The target is an Hpt domain-containing protein from Ferrimonas, possibly a single domain of it.

Target sequence: MGQQGVIMAGVMDKDKIAQLAQDAGEDMLPMLLEVFLEELVHSQQELAQAGSAELAPVAHKIKGSAATFGASALYNASGTLESVAKGIEVGDPGILKHECLEIIQRTLQIYKSEFNIGQ

Starting nanobody, numbered sequentially along the chain: DVQLVESGGGLVQPGGSLRLSCAASGDISSIRIMGWYRQAPGKQRELVATIRQSDRTRYADSVKGRFTISRDNAKNTVYLQMNSLRPEDTAVYYCNAVSLHGGILNLAYWGQGTLVTVSS

Computed backbone of the complex, before any changes:
Amino acid sequence: MGQQGVIMAGVMDKDKIAQLAQDAGEDMLPMLLEVFLEELVHSQQELAQAGSAELAPVAHKIKGSAATFGASALYNASGTLESVAKGIEVGDPGILKHECLEIIQRTLQIYKSEFNIGQ
Amino acid sequence: DVQLVESGGGLVQPGGSLRLSCAASGDISSIRIMGWYRQAPGKQRELVATIRQSDRTRYADSVKGRFTISRDNAKNTVYLQMNSLRPEDTAVYYCNAVSLHGGILNLAYWGQGTLVTVSS
Repeated sequence: MGQQGVIMAGVMDKDKIAQLAQDAGEDMLPMLLEVFLEELVHSQQELAQAGSAELAPVAHKIKGSAATFGASALYNASGTLESVAKGIEVGDPGILKHECLEIIQRTLQIYKSEFNIGQ
Repeated sequence: DVQLVESGGGLVQPGGSLRLSCAASGDISSIRIMGWYRQAPGKQRELVATIRQSDRTRYADSVKGRFTISRDNAKNTVYLQMNSLRPEDTAVYYCNAVSLHGGILNLAYWGQGTLVTVSS
């Protein structure tokens, strides 16, 4: 809870969330955010169980959802994991998988707190 | 692509009941929310009820306790059971689906609409 304004920098793009609300309607936004968080919980489990062959497609799905819902840190982390898993970029896929899992958890916490989801 | 076909509209007296159906086909696995909207003459379309993939439901205040949304996964069909109908429930009812596929959100899947008229 401490310095949420500083912590949210680079995790959440509020302009993208505002655009989503304009596109979908204000009454749909809470339901869409709940869908996003449900997708992230499922993706977190899927990523945790992923072997090397599953890393790129799982990371790709996470990256797409992160872009749509303005989850900027997750977008960057999942994009890097995808590129490394595909052999396009040099890196340690195990370390990047762990980092992506941590950023999913942080994203869940920030989105739940900012939008009062689960109250 | 998702296709939605509504049925079950009609004319009913106040206090009566109707059940609407919305059959979904195409990319069913991408659907995350299905719902019902309604549009009365001269009014904007309003949300009536939604059901999520988790079976969690939500209702507009004006229909709570009278309408029930439900799903039959074997038939890929969502139902709206409308009880204790009132003249102000008169509207064209539209089925809507929201899909999320590979991170791409699509809000624009609509059925053709089915007319419900409640009159005495």

All structures and outcomes here are computed predictions, with no lab measurement behind them.

## Trial 1: CDR3

The binder receives L100->M/G103->Q/L107->S. In the starting design, the first reference, L100 rests against target E39, the backbone of G103 hydrogen-bonds to target T68, and L107 contacts target D23, A24 and L32.

The variant is a far poorer predicted binder, with no reliable placement on the target. Serine may be too small and polar for the leucine's site, or glutamine may crowd the loop, but the effects cannot be separated.

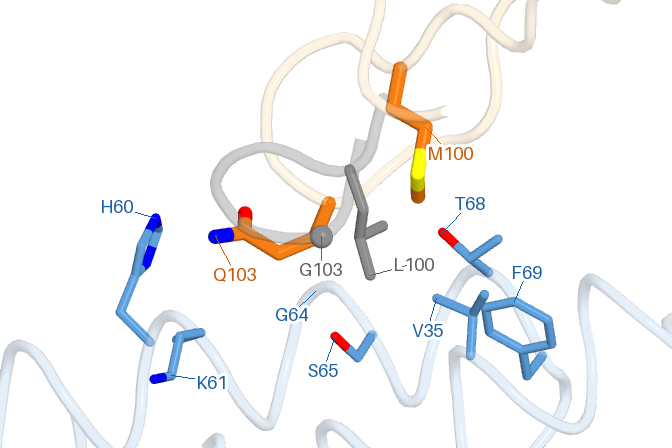
G103->Q and L100->M near target V35, K61, G64, T68 and F69, with old side chains gray, new ones orange and target residues blue. Dashes in these pictures mark polar contacts in a single prediction; the text goes by what most predictions agree on, which may be fewer bonds.

## Trial 2: CDR1 and CDR2

In I33->K/S54->E, the outgoing isoleucine lies against target M31 and V35, while the serine only grazes target E38.

Predicted binding is greatly reduced, and the binding mode becomes uncertain. Plausibly, lysine brings a charge onto a hydrophobic patch, and glutamate is repelled by target E38.

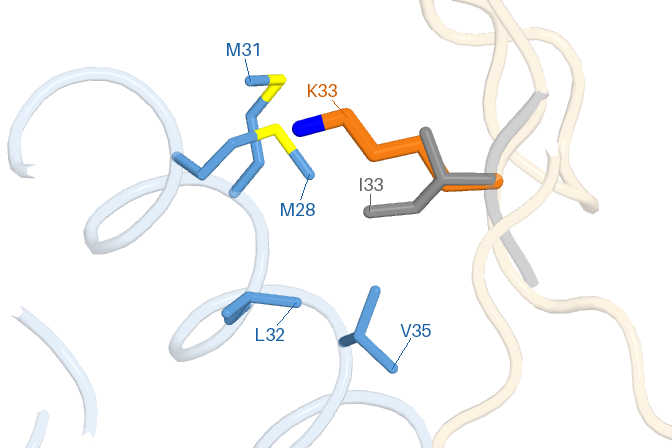
I33->K, laid onto the reference pose, with target M28, M31, L32 and V35.

## Trial 3: All three loops

The replacements are R32->Y/R58->L/I104->Q. Binder R32 touches target V35 and forms a salt bridge with target E39, R58 leans on target M31, and I104 has no consistent partner.

The modelled interaction gets much weaker, leaving no dependable pose. Tyrosine cannot supply the charge that paired with target E39, which is one possible cause.

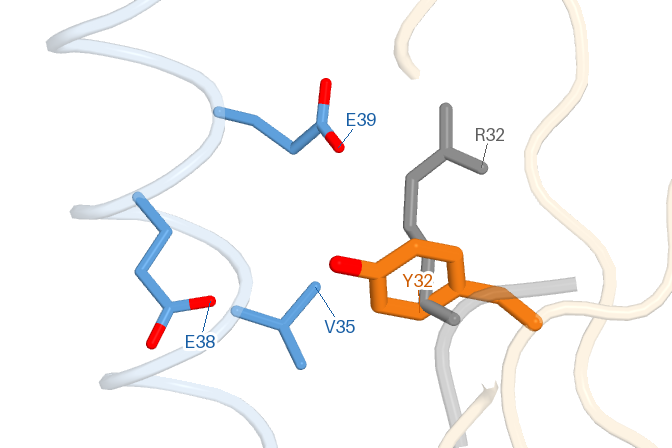
R32->Y beside target V35, E38 and E39.

## Trial 4: CDR2 and CDR3

This trial makes R52->L/G102->L. Binder R52 lies along target E34 and forms salt bridges with target E34 and E38, whereas G102 makes no lasting contact.

The variant is expected to be a stronger binder and becomes the reference, carrying both replacements forward. L52 sits against target M31, E34 and V35, L102 brushes target G64, and binder S54 gains a hydrogen bond to target E38. Covering nonpolar surface may be worth more here than the salt bridges, which compete with water, though either leucine could account for the gain.

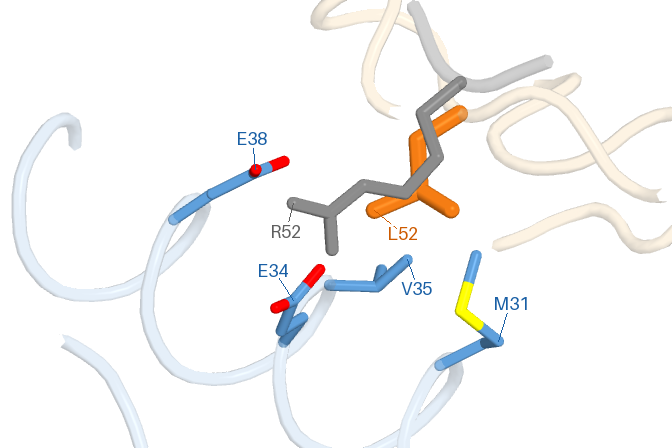
R52->L among target M31, E34, V35 and E38.

## Trial 5: CDR1 and CDR3

Next comes R32->Q/L105->I. In the reference, R32 contacts target V35 and pairs with target E39, and L105 nestles against target L32 and T68.

The result is a large predicted loss, and the complex has no well-defined arrangement. Glutamine removes the charge, while isoleucine branches closer to the backbone than leucine and may fit the site less well.

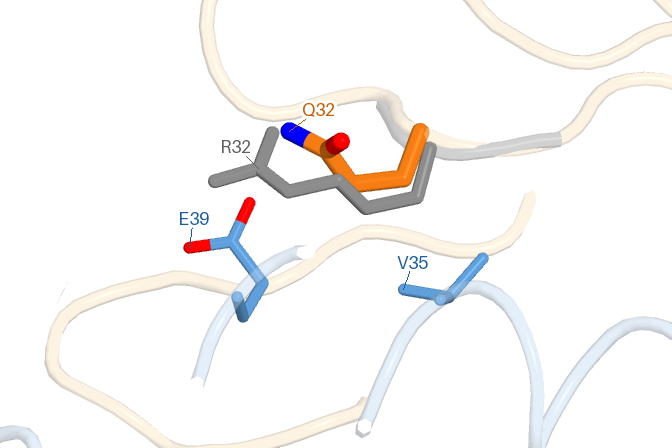
R32->Q with target V35 and E39.

## Trial 6: CDR2 and CDR3

R58->E/L100->F/L105->V alters binder residues that touch target M31 (from position 58), E39 and F69 (from 100), and L32 and T68 (from 105).

This is a much poorer predicted binder, without a trustworthy pose. Charge reversal near an acidic helix, a rigid ring at 100 and a shorter reach at 105 could each contribute.

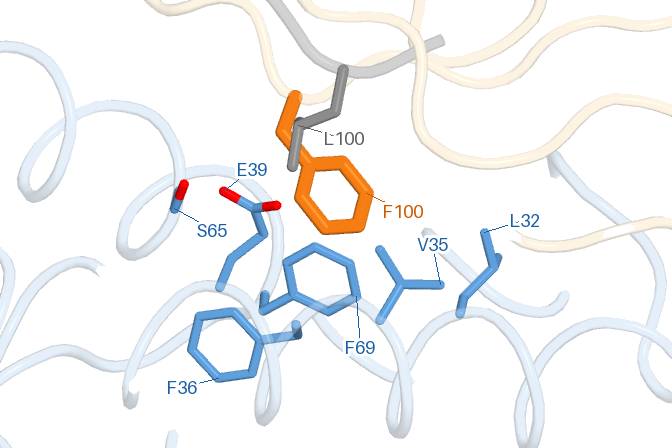
L100->F near target L32, V35, F36, E39 and F69.

## Trial 7: CDR2 and CDR3

The binder takes R56->N/L105->V/L107->A. R56 forms a salt bridge with target E34. Both leucines meet target L32, with L105 also reaching target T68 and L107 reaching target D23 and A24.

Predicted binding falls steeply, and no clear docking emerges. Shortening both leucines probably uncovers the hydrophobic surface around target L32, just as a charge pair is removed.

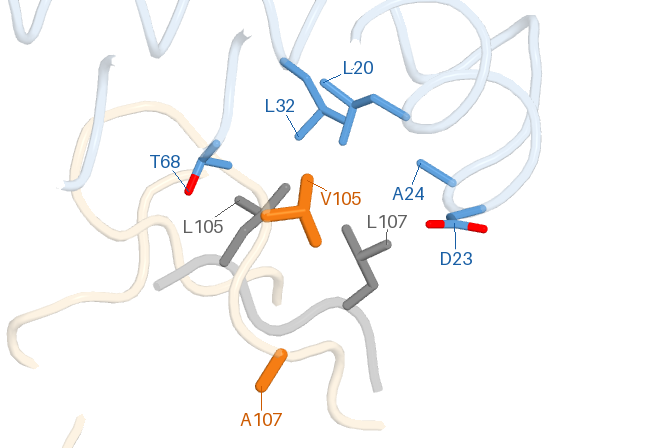
L105->V and L107->A, laid onto the reference pose, with target L20, D23, A24, L32 and T68.

## Trial 8: CDR3

The replacements are N96->S/V98->P/L105->R. Binder N96 and V98 make only glancing contact with target M28 and L32, respectively, while L105 lies against target L32 and T68.

The variant is expected to be a far weaker binder, and its position is unresolved. Arginine likely suits the leucine's nonpolar site poorly, and proline may distort the base of the loop.

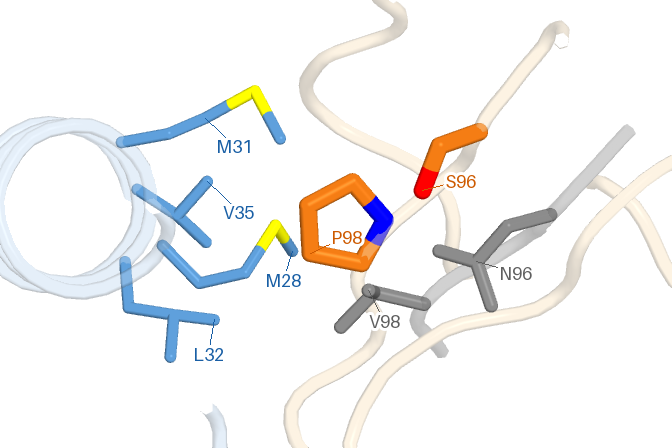
V98->P and N96->S near target M28, M31, L32 and V35.

## Trial 9: CDR2 and CDR3

This trial makes T57->A/S99->T/L100->M. Binder T57 and S99 have no regular contact with the target, and L100 touches target E39 and F69.

Predicted binding is improved, so this variant becomes the reference with all three replacements kept. M100 now lies against target V35 and E39, while A57 and T99 still have no steady partner. Flexible methionine may follow the helix surface better, although the other replacements could act through loop shape. Its presence here suggests that the loss in trial 1 owed more to positions 103 or 107.

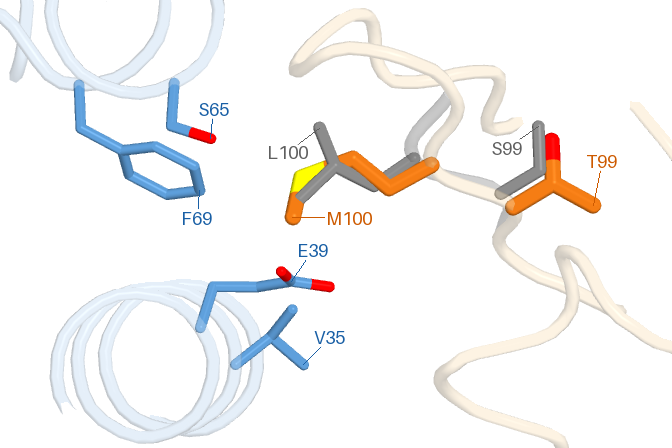
L100->M and S99->T near target V35, E39, S65 and F69.

## Trial 10: CDR3

In V98->W/G103->L, the outgoing valine skims target M28 and L32, and the glycine's backbone hydrogen-bonds to target T68.

The modelled interaction gets much weaker. W98 reaches target A24 and M28, and binder R32 gains packing against target E39, but L103 has no stable contact. Binder L105 leaves target L32 and F69, and framework L47 leaves target D27. The added bulk seems to displace the loop, costing more than the tryptophan provides.

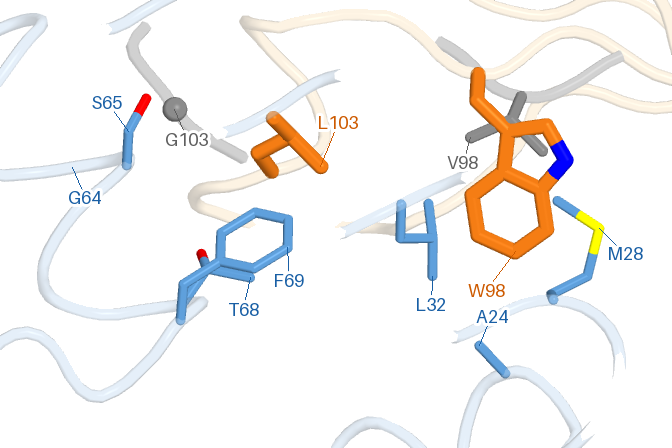
G103->L and V98->W with target A24, M28, L32, G64, T68 and F69.

## Trial 11: CDR3

G103->R/L107->F replaces the glycine bonded to target T68 and the leucine resting on target A24 and L32.

A large predicted loss follows. R103 keeps the backbone hydrogen bond and touches target G64, so that bond alone is not enough. F107 meets target D23 and A24 but not L32, and binder M100 loses target V35 and E39. The larger side chains may shift CDR3 off its hydrophobic seat.

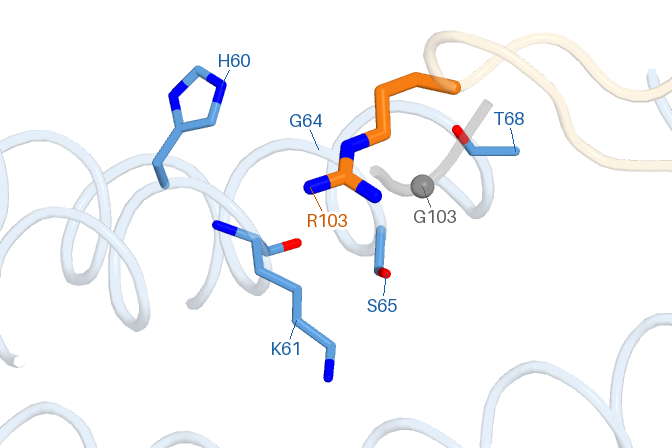
G103->R beside target H60, K61, G64, S65 and T68.

## Trial 12: CDR2 and CDR3

The binder receives L52->T/L102->I. In the current reference, L52 contacts target M31 and E34, and L102 contacts target K61.

The variant is a poorer predicted binder. T52 retains only target M31, and I102 touches target H60 instead. Binder M100 slips from target V35, although R32 gains packing against target E39. Threonine probably covers less of the helix than leucine, but the isoleucine may share responsibility.

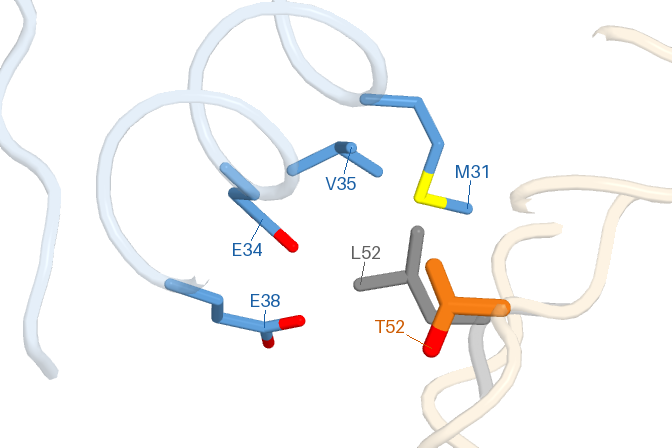
L52->T with target M31, E34, V35 and E38.

## Trial 13: CDR2 and CDR3

The replacements are L52->F/G103->Y/I104->V. Binder L52 lies against target M31 and E34, G103 hydrogen-bonds to target T68, and I104 lightly touches that same threonine.

Predicted binding is sharply reduced, with no credible pose. The aromatic rings may be too bulky, particularly where glycine lets the loop approach the target closely.

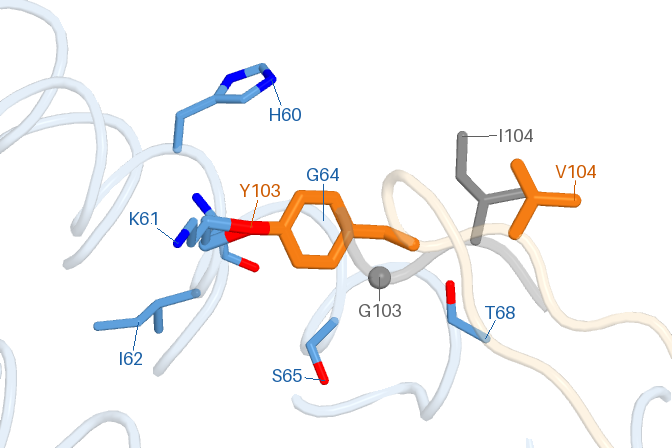
G103->Y and I104->V near target H60, K61, G64, S65 and T68.

## Trial 14: CDR1 and CDR3

R32->N/M100->L changes two binder residues that both touch target V35 and E39, the arginine forming a salt bridge with E39.

The variant is expected to be a much weaker binder. N32 keeps target V35 but loses the salt bridge, L100 meets target E39 and F69, and binder L105 separates from target T68 and F69. Because earlier references accommodated L100, losing the arginine is the likelier main cause.

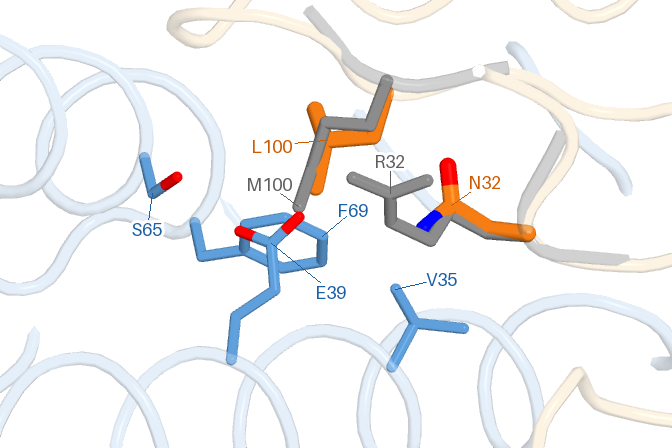
M100->L and R32->N with target V35, E39, S65 and F69.

## Trial 15: CDR2 and CDR3

This trial makes T50->I/L52->P/G103->L. Binder T50 sits against target M28 and M31, L52 against target M31 and E34, and G103 bonds to target T68.

The modelled interaction gets far weaker, and the placement is uncertain. Proline may disturb the CDR2 strand, and a side chain at 103 again accompanies a loss. The effect of I50 cannot be read separately.

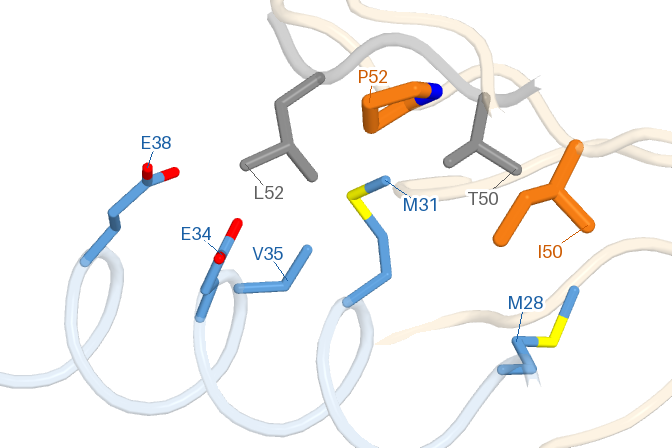
L52->P and T50->I near target M28, M31, E34, V35 and E38.

## Trial 16: CDR2 and CDR3

In T50->V/G103->T/L107->R, the old residues contact target M28 and M31 (from position 50), T68 (from 103), and A24 and L32 (from 107).

The predicted loss is large, with no settled binding mode. Valine nearly matches threonine in shape, so the branch at 103 and the charge at 107 seem the likelier causes.

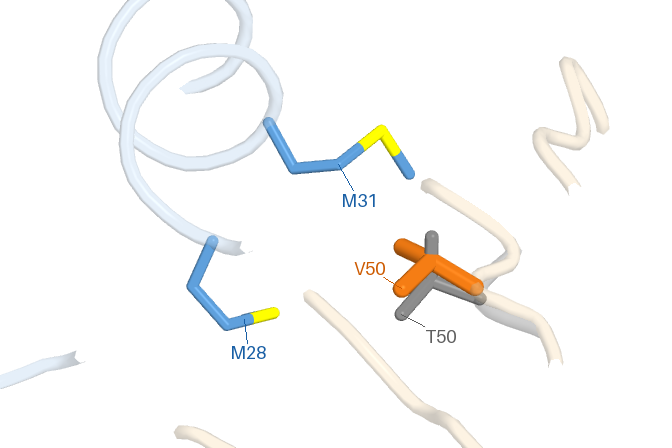
T50->V, laid onto the reference pose, with target M28 and M31.

## Trial 17: CDR2 and CDR3

The binder takes R56->K/R58->L/L107->A. Both arginines form salt bridges with target E34, R58 also lies across target P30 and M31, and L107 touches target A24 and L32.

This is a far poorer predicted binder. K56 pairs with target E34 and E38, L58 keeps only target M31, and A107 has no steady contact. Binder L105 loses target L32 and T68, and M100 exchanges target E39 for F69. New contacts from binder L52 to target V35 and from I104 to target G64 do not compensate. The pattern suggests that L107 helps seat the whole loop, though the lost R58 salt bridge may also matter.

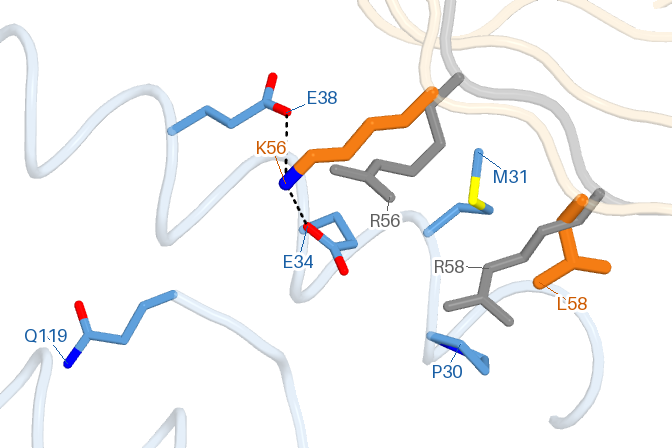
R56->K and R58->L near target P30, M31, E34 and E38.

## Trial 18: CDR2 and CDR3

R58->L/G103->L replaces the arginine that contacts target P30, M31 and E34 and the glycine bonded to target T68.

Predicted binding drops greatly, and no pose can be relied on. Each replacement has appeared in other large losses, so both a missing charge pair and a crowded loop remain plausible.

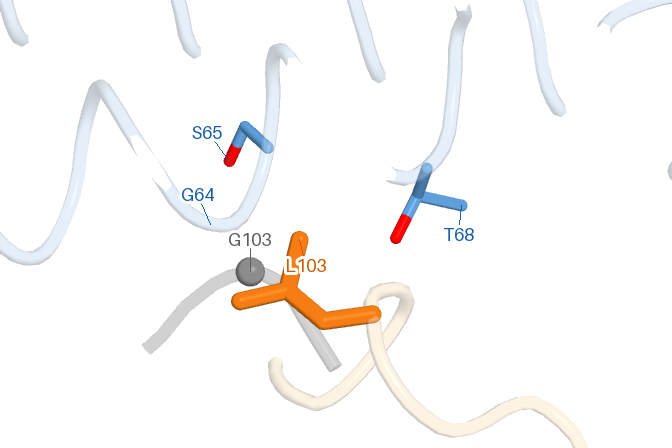
G103->L beside target G64, S65 and T68.

## Trial 19: CDR2 and CDR3

The replacements are T50->N/L107->S. Binder T50 touches target M28 and M31, and L107 touches target A24 and L32.

The variant is expected to be a much weaker binder. N50 keeps only target M31, and S107 makes no consistent contact. Binder M100 loses target E39 and L105 loses target T68 and F69, while I104 moves against target G64. The resemblance to trial 17 supports the inference that a small residue at 107 unseats CDR3.

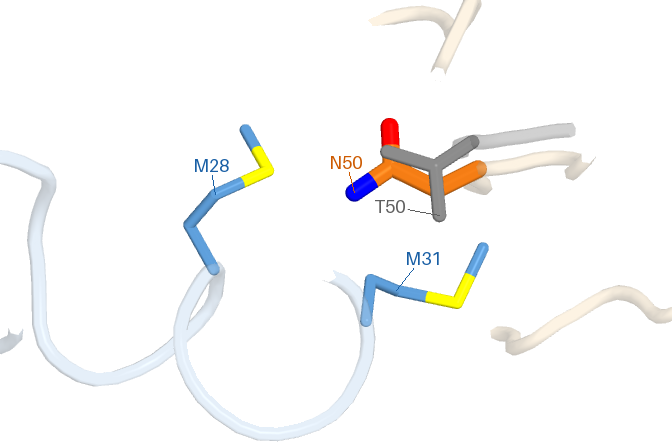
T50->N with target M28 and M31.

## What this target wants from a binder

The best design is the reference from trial 9, carrying R52->L/T57->A/S99->T/L100->M/G102->L. It is a far better predicted binder than the start, although its modelled interface is only moderately certain.

Final sequence: DVQLVESGGGLVQPGGSLRLSCAASGDISSIRIMGWYRQAPGKQRELVATILQSDRARYADSVKGRFTISRDNAKNTVYLQMNSLRPEDTAVYYCNAVTMHLGILNLAYWGQGTLVTVSS

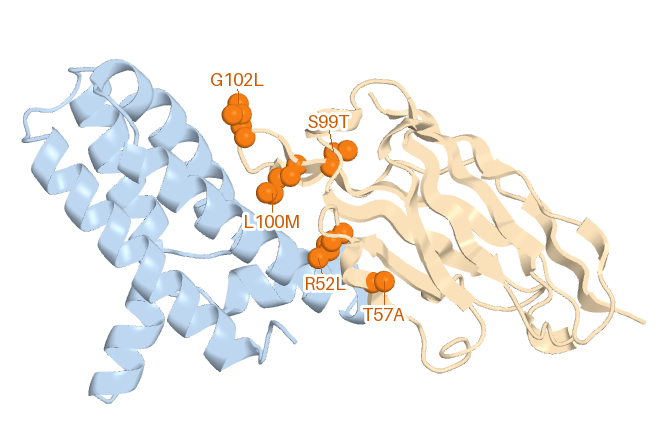
The final complex, with the target pale blue, the binder pale orange and side chains that differ from the start as orange spheres.

The predictions favor aliphatic side chains over the target's helical patch of A24, M28, M31, L32, V35 and F69. Binder I33, L105 and L107 converge on target L32, with compact T50 against target M28 and M31 and framework L47 beside target D27. Leucine at 52 and 102 and methionine at 100 belong to the predicted gains and extend contact along target E34, K61 and E39, respectively.

At the acidic edge, the predictions favor keeping binder R32 opposite target E39, and R56 and R58 opposite target E34. Not every salt bridge appears necessary, since position 52 gives up its own in a predicted gain. Glycine is favored at binder position 103, where the backbone meets target T68.

The choices to avoid are any side chain at binder position 103, smaller, charged or aromatic residues at 107, substitutes for leucine at 105, lysine at 33, and loss of the positive charge at 32 or 58. Every trial combines replacements, so these preferences rest on patterns across variants, and the effect of each single replacement remains an inference.